The surface this nanobody covers is a patch of strands, helix and loops that mixes aromatic and aliphatic side chains with acidic ones. It belongs to a DUF2004 domain-containing protein from a Verrucomicrobiaceae bacterium. All structures and binding outcomes here come from a prediction model, not from measurement.

Target sequence: MSRKKTEIIRKRTQTALDAIKSAHGTRGDEYGATLFVSHHLQEIPGEYWEEHCKTATPTPAQVLGLLELRSDFDDDDDDFSSFDFTLPGEATDYVLCVTINDDGEVEDISMES

Starting nanobody: QVQLQESGGGLVQPGGSLRLSCAASGFTFSRNIMRWYRQAPGEEREFVAFIDKNSDTTNYADSVKGRFTISRDNGKNTLYLQMNSLKPEDTAVYFCVAGLGRGRRSWGQGTQVTVSS

Predicted starting complex, target first:
Amino acid sequence: MSRKKTEIIRKRTQTALDAIKSAHGTRGDEYGATLFVSHHLQEIPGEYWEEHCKTATPTPAQVLGLLELRSDFDDDDDDFSSFDFTLPGEATDYVLCVTINDDGEVEDISMES
Amino acid sequence: QVQLQESGGGLVQPGGSLRLSCAASGFTFSRNIMRWYRQAPGEEREFVAFIDKNSDTTNYADSVKGRFTISRDNGKNTLYLQMNSLKPEDTAVYFCVAGLGRGRRSWGQGTQVTVSS
Repeated sequence: MSRKKTEIIRKRTQTALDAIKSAHGTRGDEYGATLFVSHHLQEIPGEYWEEHCKTATPTPAQVLGLLELRSDFDDDDDDFSSFDFTLPGEATDYVLCVTINDDGEVEDISMES
Repeated sequence: QVQLQESGGGLVQPGGSLRLSCAASGFTFSRNIMRWYRQAPGEEREFVAFIDKNSDTTNYADSVKGRFTISRDNGKNTLYLQMNSLKPEDTAVYFCVAGLGRGRRSWGQGTQVTVSS
């Protein structure tokens, strides 16, 4: 992977994570980060949260702080427009998907399968 | 080829009920989040309901909470929307939507629901 592509991925990953954190709890995010957090707090046992967050009852910020990039950008013609994040340890098959336009701005945040 | 085919729409009086179905093929239905959207004439598409892969988590637009119920039968590759206490403002084309990963969604052709006296 070229140095230029690595920098684009790194910058857009941070843009996406910042957008996720800002969007949580807002009216426009009820099917994005907000749903991802509430779904997984409901469905994942407290033992997982104790291991990863040192509490069985993490805050939304603690849950979102665990997100790891899952996207694979191996293709030479990748346009770096879709970034999938998930929880560590294969705790879920769901992802939090962030789409980014050509100008580097976030277009959408959604919980996806 | 992903295919989604809605059915069950029609004309119904206010306060009535309809059950929509969506037959799915061309993808692993049991592994996908499914959604209903609707679109009234001259309006943007509006989220209606969400269901996860195993029906453990559902979510609804505020305008339909308590009246609509999303469900799925993974053995029949079919998504459902039970619509009760229908109102004129529920009049729309209803779309079945499958998430395909990487920000892509597949949409059915839609089924018309008309709530009128």

Numbering is sequential along each chain and follows no antibody scheme. Each design is built on, and compared with, the baseline, meaning the best design so far.

## Design 1: R31K+D52L+R102G

These substitutions alter one residue in each CDR of the starting nanobody, which cannot be placed reliably on the target. The design outperforms it in silico and becomes the baseline. L52 now rests against target H39, Y94 and M111, while K31 and G102 form backbone hydrogen bonds with target S113 and S82, respectively. Leucine plausibly suits that largely nonpolar patch better than aspartate, though no single substitution can take the credit.

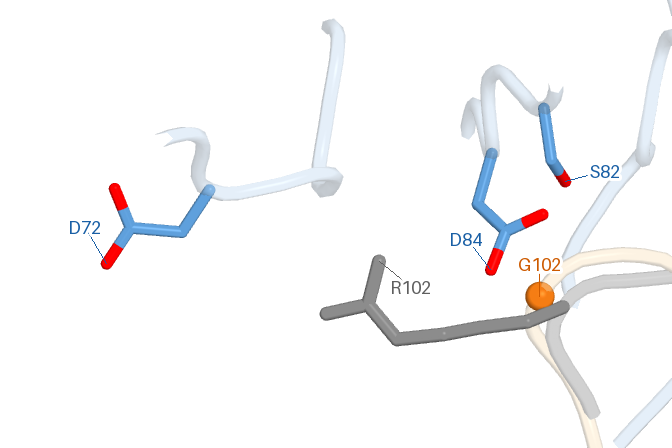
R102G near target D72, S82 and D84, with the old side chain gray, the new one orange and target residues blue. Each close-up shows one of several predicted models, with close polar atoms joined by dashes; some don't hold up in repeat predictions, and the text doesn't count them.

## Design 2: N32A+I33N

In CDR1, N32 grazes target S113, while I33 lies against Y94, M111, E112 and S113 and has a backbone hydrogen bond to S113. The pair scores far below the baseline, with no reliable placement. A polar asparagine probably replaces isoleucine's packing poorly, but N32A may also contribute.

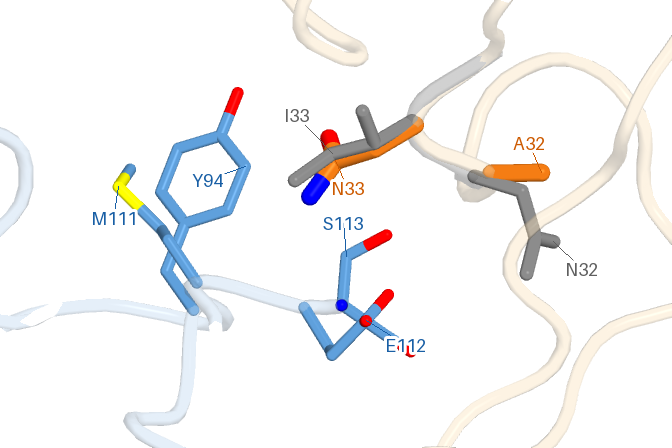
N32A+I33N overlaid on the baseline pose, with target Y94, M111, E112 and S113.

## Design 3: I33Y+R35H

I33 sits against target Y94 and M111. R35, also in CDR1, hydrogen-bonds to the M111 backbone and forms a salt bridge with E112. This design underperforms badly in silico, and its position becomes uncertain. Tyrosine may crowd the site, and histidine is likely too short and too weakly charged to replace arginine.

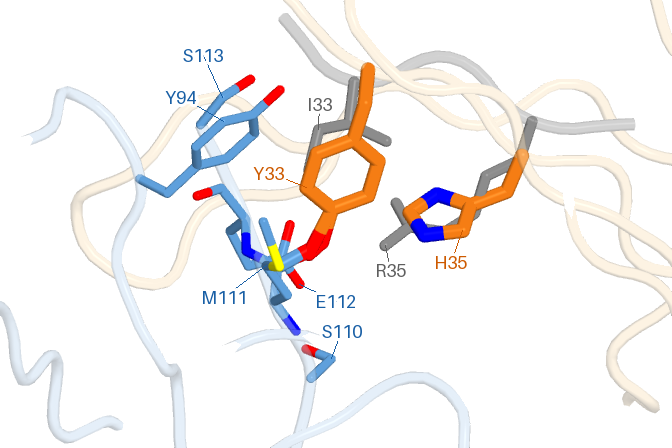
I33Y+R35H beside target Y94 and S110 to S113.

## Design 4: R35G

R35, the partner of target M111 and E112, now changes alone. The result scores below the baseline and has no dependable pose. Glycine can supply neither side-chain interaction, which probably explains the drop.

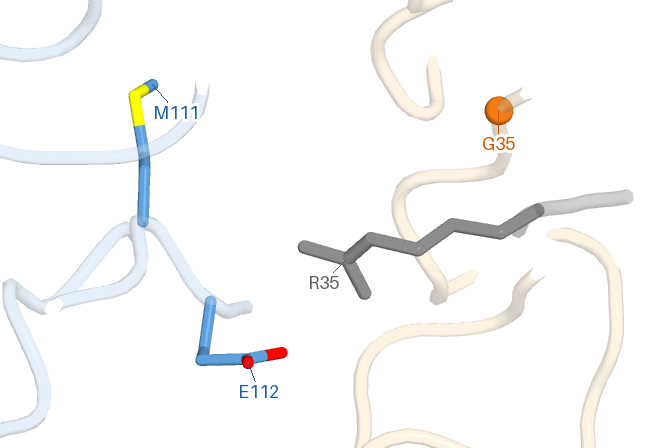
R35G with target M111 and E112.

## Design 5: R35Y

An aromatic ring replaces the same arginine facing target M111 and E112. The design falls far below the baseline, and no clear binding mode emerges. Bulk alone seems unable to stand in for arginine's charge and hydrogen-bond geometry.

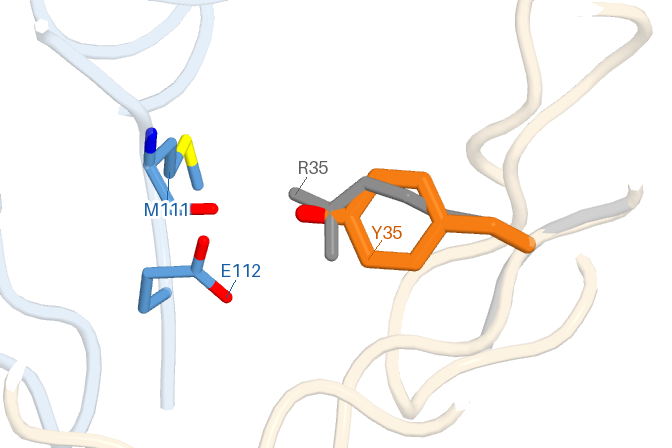
R35Y overlaid on the baseline pose, near target M111 and E112.

## Design 6: L52Y+K53R

In CDR2, L52 contacts target H39, Y94 and M111. K53 forms a salt bridge with target D93, makes a backbone hydrogen bond to Y94, and leans on Y94 and S113. Together the substitutions underperform in silico, leaving the pose unresolved. Since arginine keeps the charge, an oversized tyrosine is a plausible cause, though the effects are not separated.

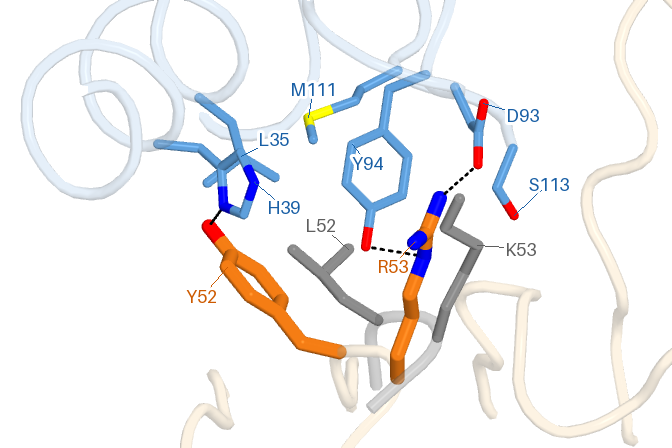
L52Y+K53R among target H39, D93, Y94, M111 and S113.

## Design 7: G102V

G102 in CDR3 makes a backbone hydrogen bond to target S82. With valine, the design scores below the baseline and cannot be positioned with confidence. A branched side chain may hinder the loop shape or close approach that this bond needs.

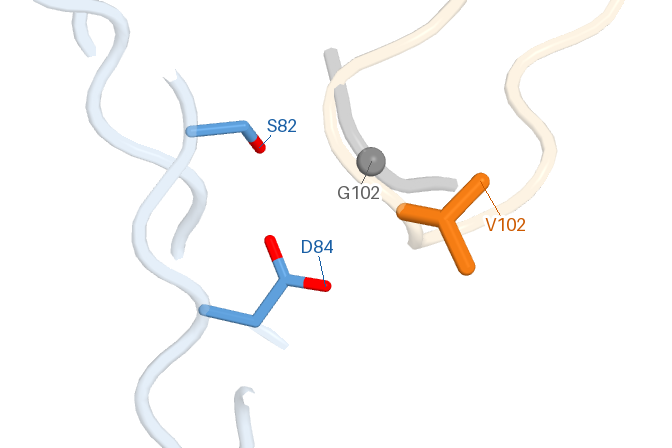
G102V near target S82 and D84.

## Design 8: N32S

N32 has only a glancing contact with target S113. Serine here underperforms by a wide margin in silico, with no trustworthy pose. That light contact does not explain so large a loss.

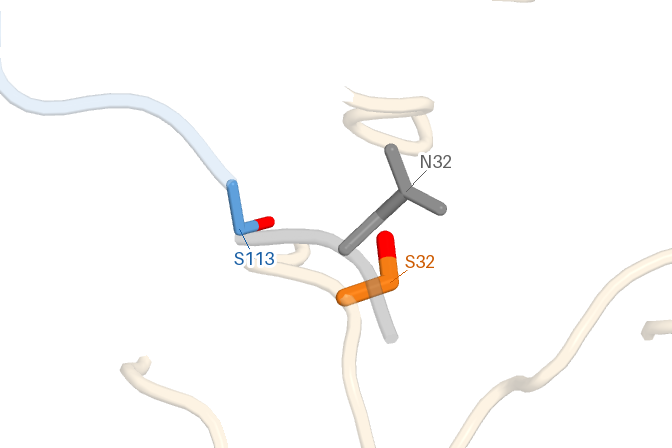
N32S beside target S113.

## Design 9: N32D+G99L+G102V

N32 brushes target S113, G99 in CDR3 brushes E112, and G102 hydrogen-bonds to S82. The combination scores far below the baseline, and its placement is unclear. G102V is already unfavorable alone, and the other two substitutions may add to the cost.

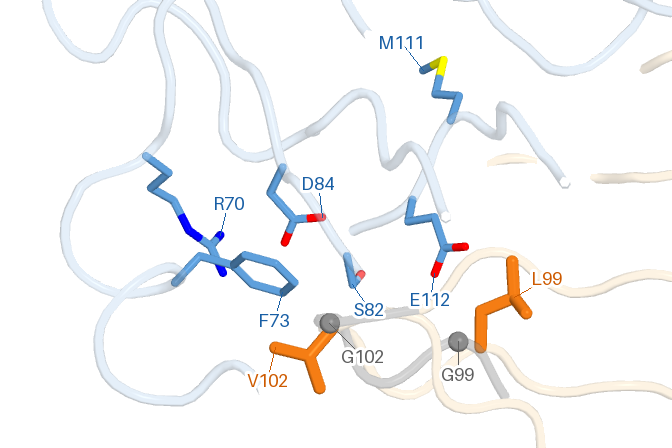
G99L+G102V with target S82, D84, M111 and E112.

## Design 10: G103F

G103 provides another backbone hydrogen bond from CDR3 to target S82. Phenylalanine underperforms in silico and yields no settled pose. As at position 102, the loop may need glycine's small size or flexibility.

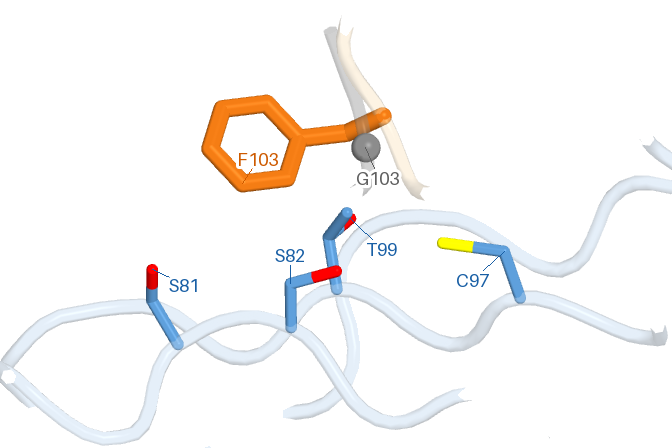
G103F near target S81, S82, C97 and T99.

## Design 11: F50R+L52R+G102A

F50 in CDR2 covers target Y31 and L35, L52 meets H39, Y94 and M111, and G102 bonds to S82. The design lands far below the baseline, without a reliable complex. Burying two charges against mostly nonpolar surface is likely costly, and alanine may also disturb CDR3.

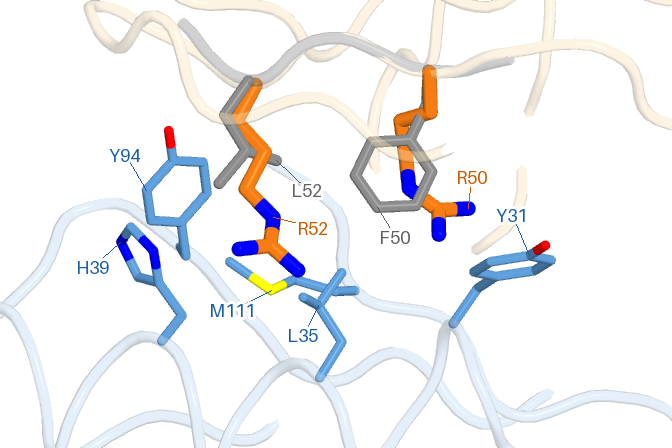
F50R+L52R overlaid on the baseline pose, with target Y31, L35, H39, Y94 and M111.

## Design 12: N59R

N59 in CDR2 lies against target Y31. Arginine scores above the baseline and is carried forward. R59 contacts the same tyrosine, so no new partner explains the gain. Its longer, positive side chain may suit the aromatic ring and acidic surroundings better.

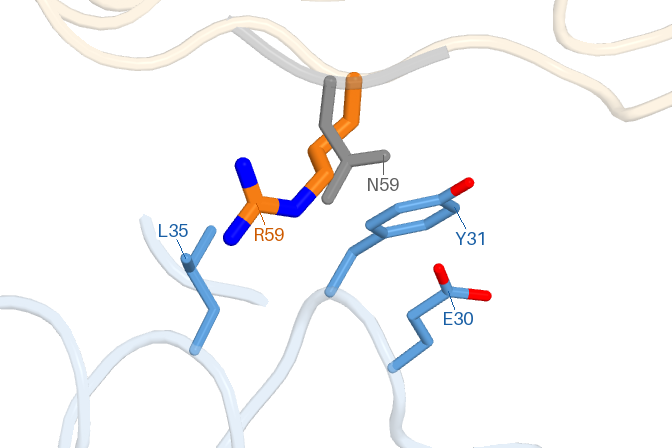
N59R near target E30, Y31 and L35.

## Design 13: K53L

K53 pairs with target D93 and also contacts Y94 and S113. Leucine outperforms it in silico and joins the baseline. The salt bridge disappears, but L53 keeps the backbone hydrogen bond to Y94 and the packing against Y94 and S113. Nonpolar contact apparently matters more here than the charge pair.

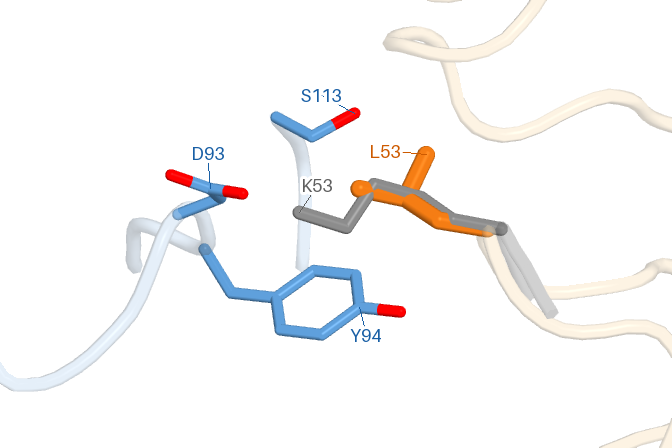
K53L with target D93, Y94 and S113.

## Design 14: R35S

A small polar residue replaces the arginine that holds target M111 and E112. This design scores far below the baseline and loses its defined pose. Like glycine and tyrosine, serine offers E112 no positive charge, a likely common cause.

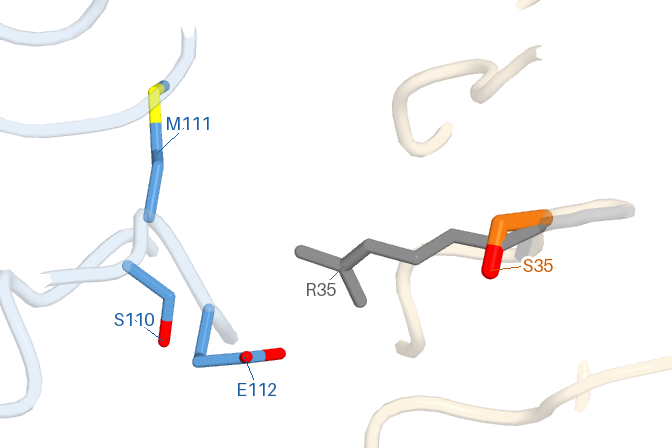
R35S overlaid on the baseline pose, near target S110, M111 and E112.

## Design 15: R59L

R59 rests on target Y31. Changing it to leucine underperforms in silico. L59 still touches the tyrosine, but binder framework residue Y60 loses its backbone hydrogen bond to Y31. Arginine may help hold this stretch in a position that allows the bond.

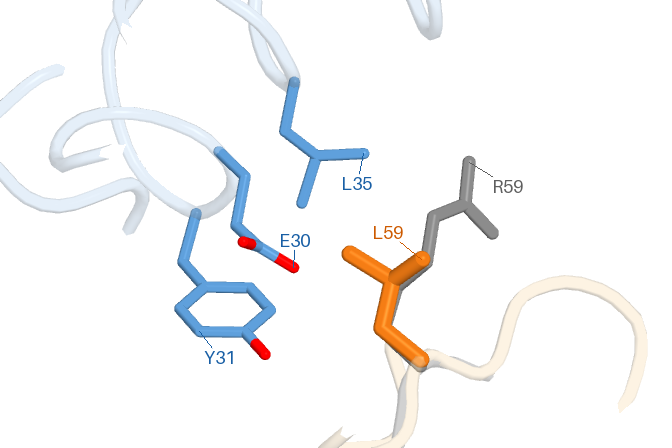
R59L beside target E30, Y31 and L35.

## Design 16: N32Y+N54D

Both asparagines make marginal contacts, N32 with target S113 and N54, in CDR2, with target Y94. The design scores above the baseline, and both substitutions are kept. Y32 packs more fully against S113, while D54 still only skims Y94. The added packing is a plausible reason, but neither substitution is tested alone.

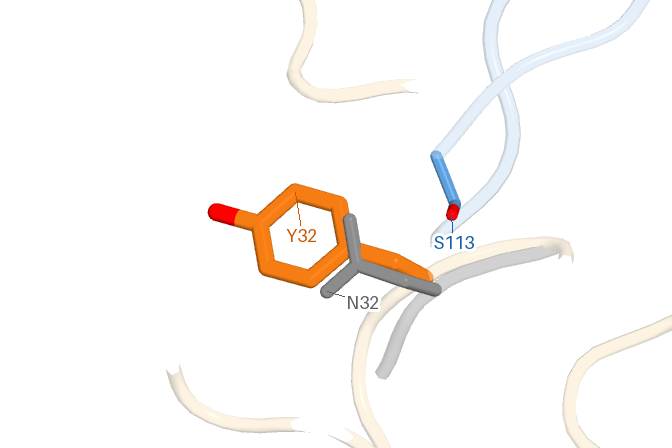
N32Y next to target S113.

## Design 17: K31H+L52V

K31 has a backbone hydrogen bond to target S113, and L52 spans H39, Y94 and M111. The pair underperforms heavily in silico. H31 keeps its bond, but V52 reaches only Y94. Binder F50 also loses target Y31, and G102 loses a backbone hydrogen bond that the baseline makes to D84. This suggests valine is too short, although K31H cannot be ruled out.

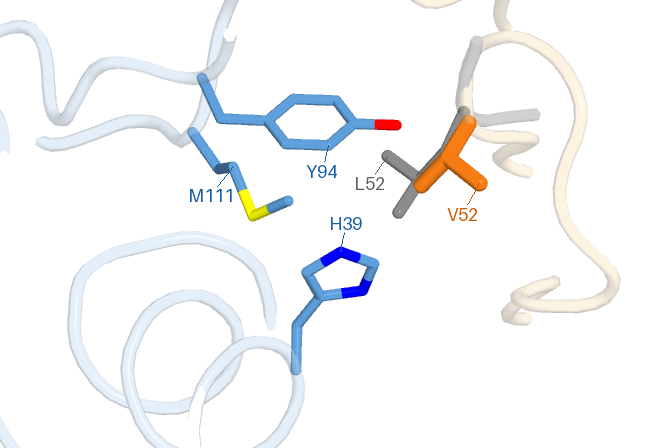
L52V with target H39, Y94 and M111.

## Design 18: F50A+L52I+R105K

F50 and L52 cover the target's largely nonpolar patch around L35 and Y94, and R105 in CDR3 forms a salt bridge with target E112. The design scores far below the baseline, with no dependable placement. Alanine removes a ring, isoleucine moves a branch point and lysine changes the charged group, any of which could weaken predicted binding.

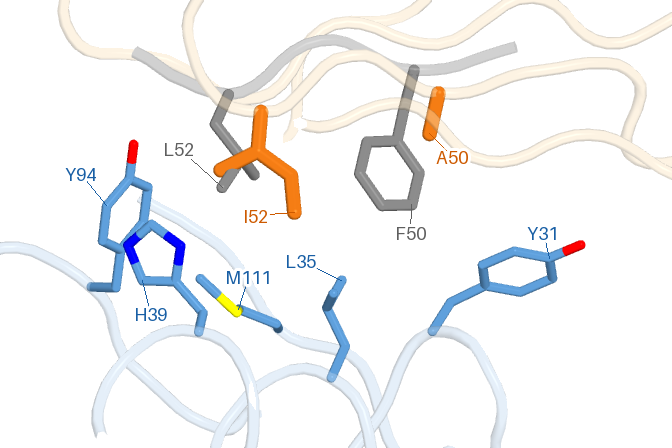
F50A+L52I among target Y31, L35, H39, Y94 and M111.

## The resulting nanobody

Design 16 is the best overall, carrying R31K+N32Y+D52L+K53L+N54D+N59R+R102G. It scores far above the start, and its predicted interface is moderately confident.

Final sequence: QVQLQESGGGLVQPGGSLRLSCAASGFTFSKYIMRWYRQAPGEEREFVAFILLDSDTTRYADSVKGRFTISRDNGKNTLYLQMNSLKPEDTAVYFCVAGLGGGRRSWGQGTQVTVSS

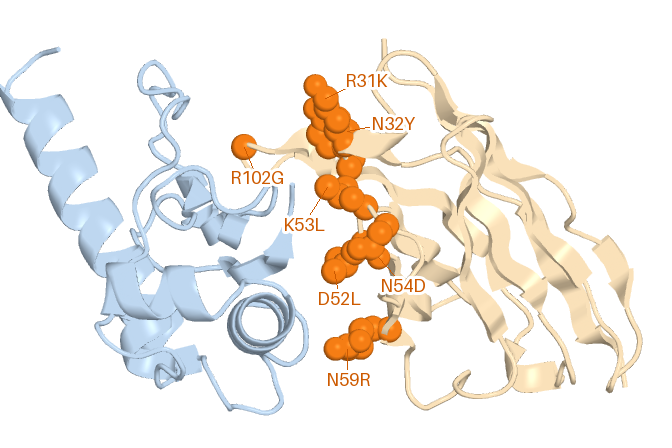
The final complex, with the target pale blue, the binder pale orange and side chains that differ from the start as orange spheres.

## What the predictions favor

The predictions favor a nonpolar center, with binder I33, L52 and L53 around target Y94, and F50 on target Y31 and L35. Binder F47, R59 and Y60 also engage Y31, and arginine is preferred to asparagine or leucine at position 59.

Target E112 pairs with binder R35 and R105. The evidence is strongest for arginine at 35, where every replacement underperforms. Glycines at binder 102 and 103 suit the backbone hydrogen bonds to target S82 and D84, while K31, Y32 and I33 hold target S113.

The substitutions to avoid are replacements of R35, bulky residues at 102 or 103, and serine at 32. Polar, charged or differently shaped residues at 33, 50 and 52 also look unfavorable for predicted binding, though that evidence comes only from combined substitutions.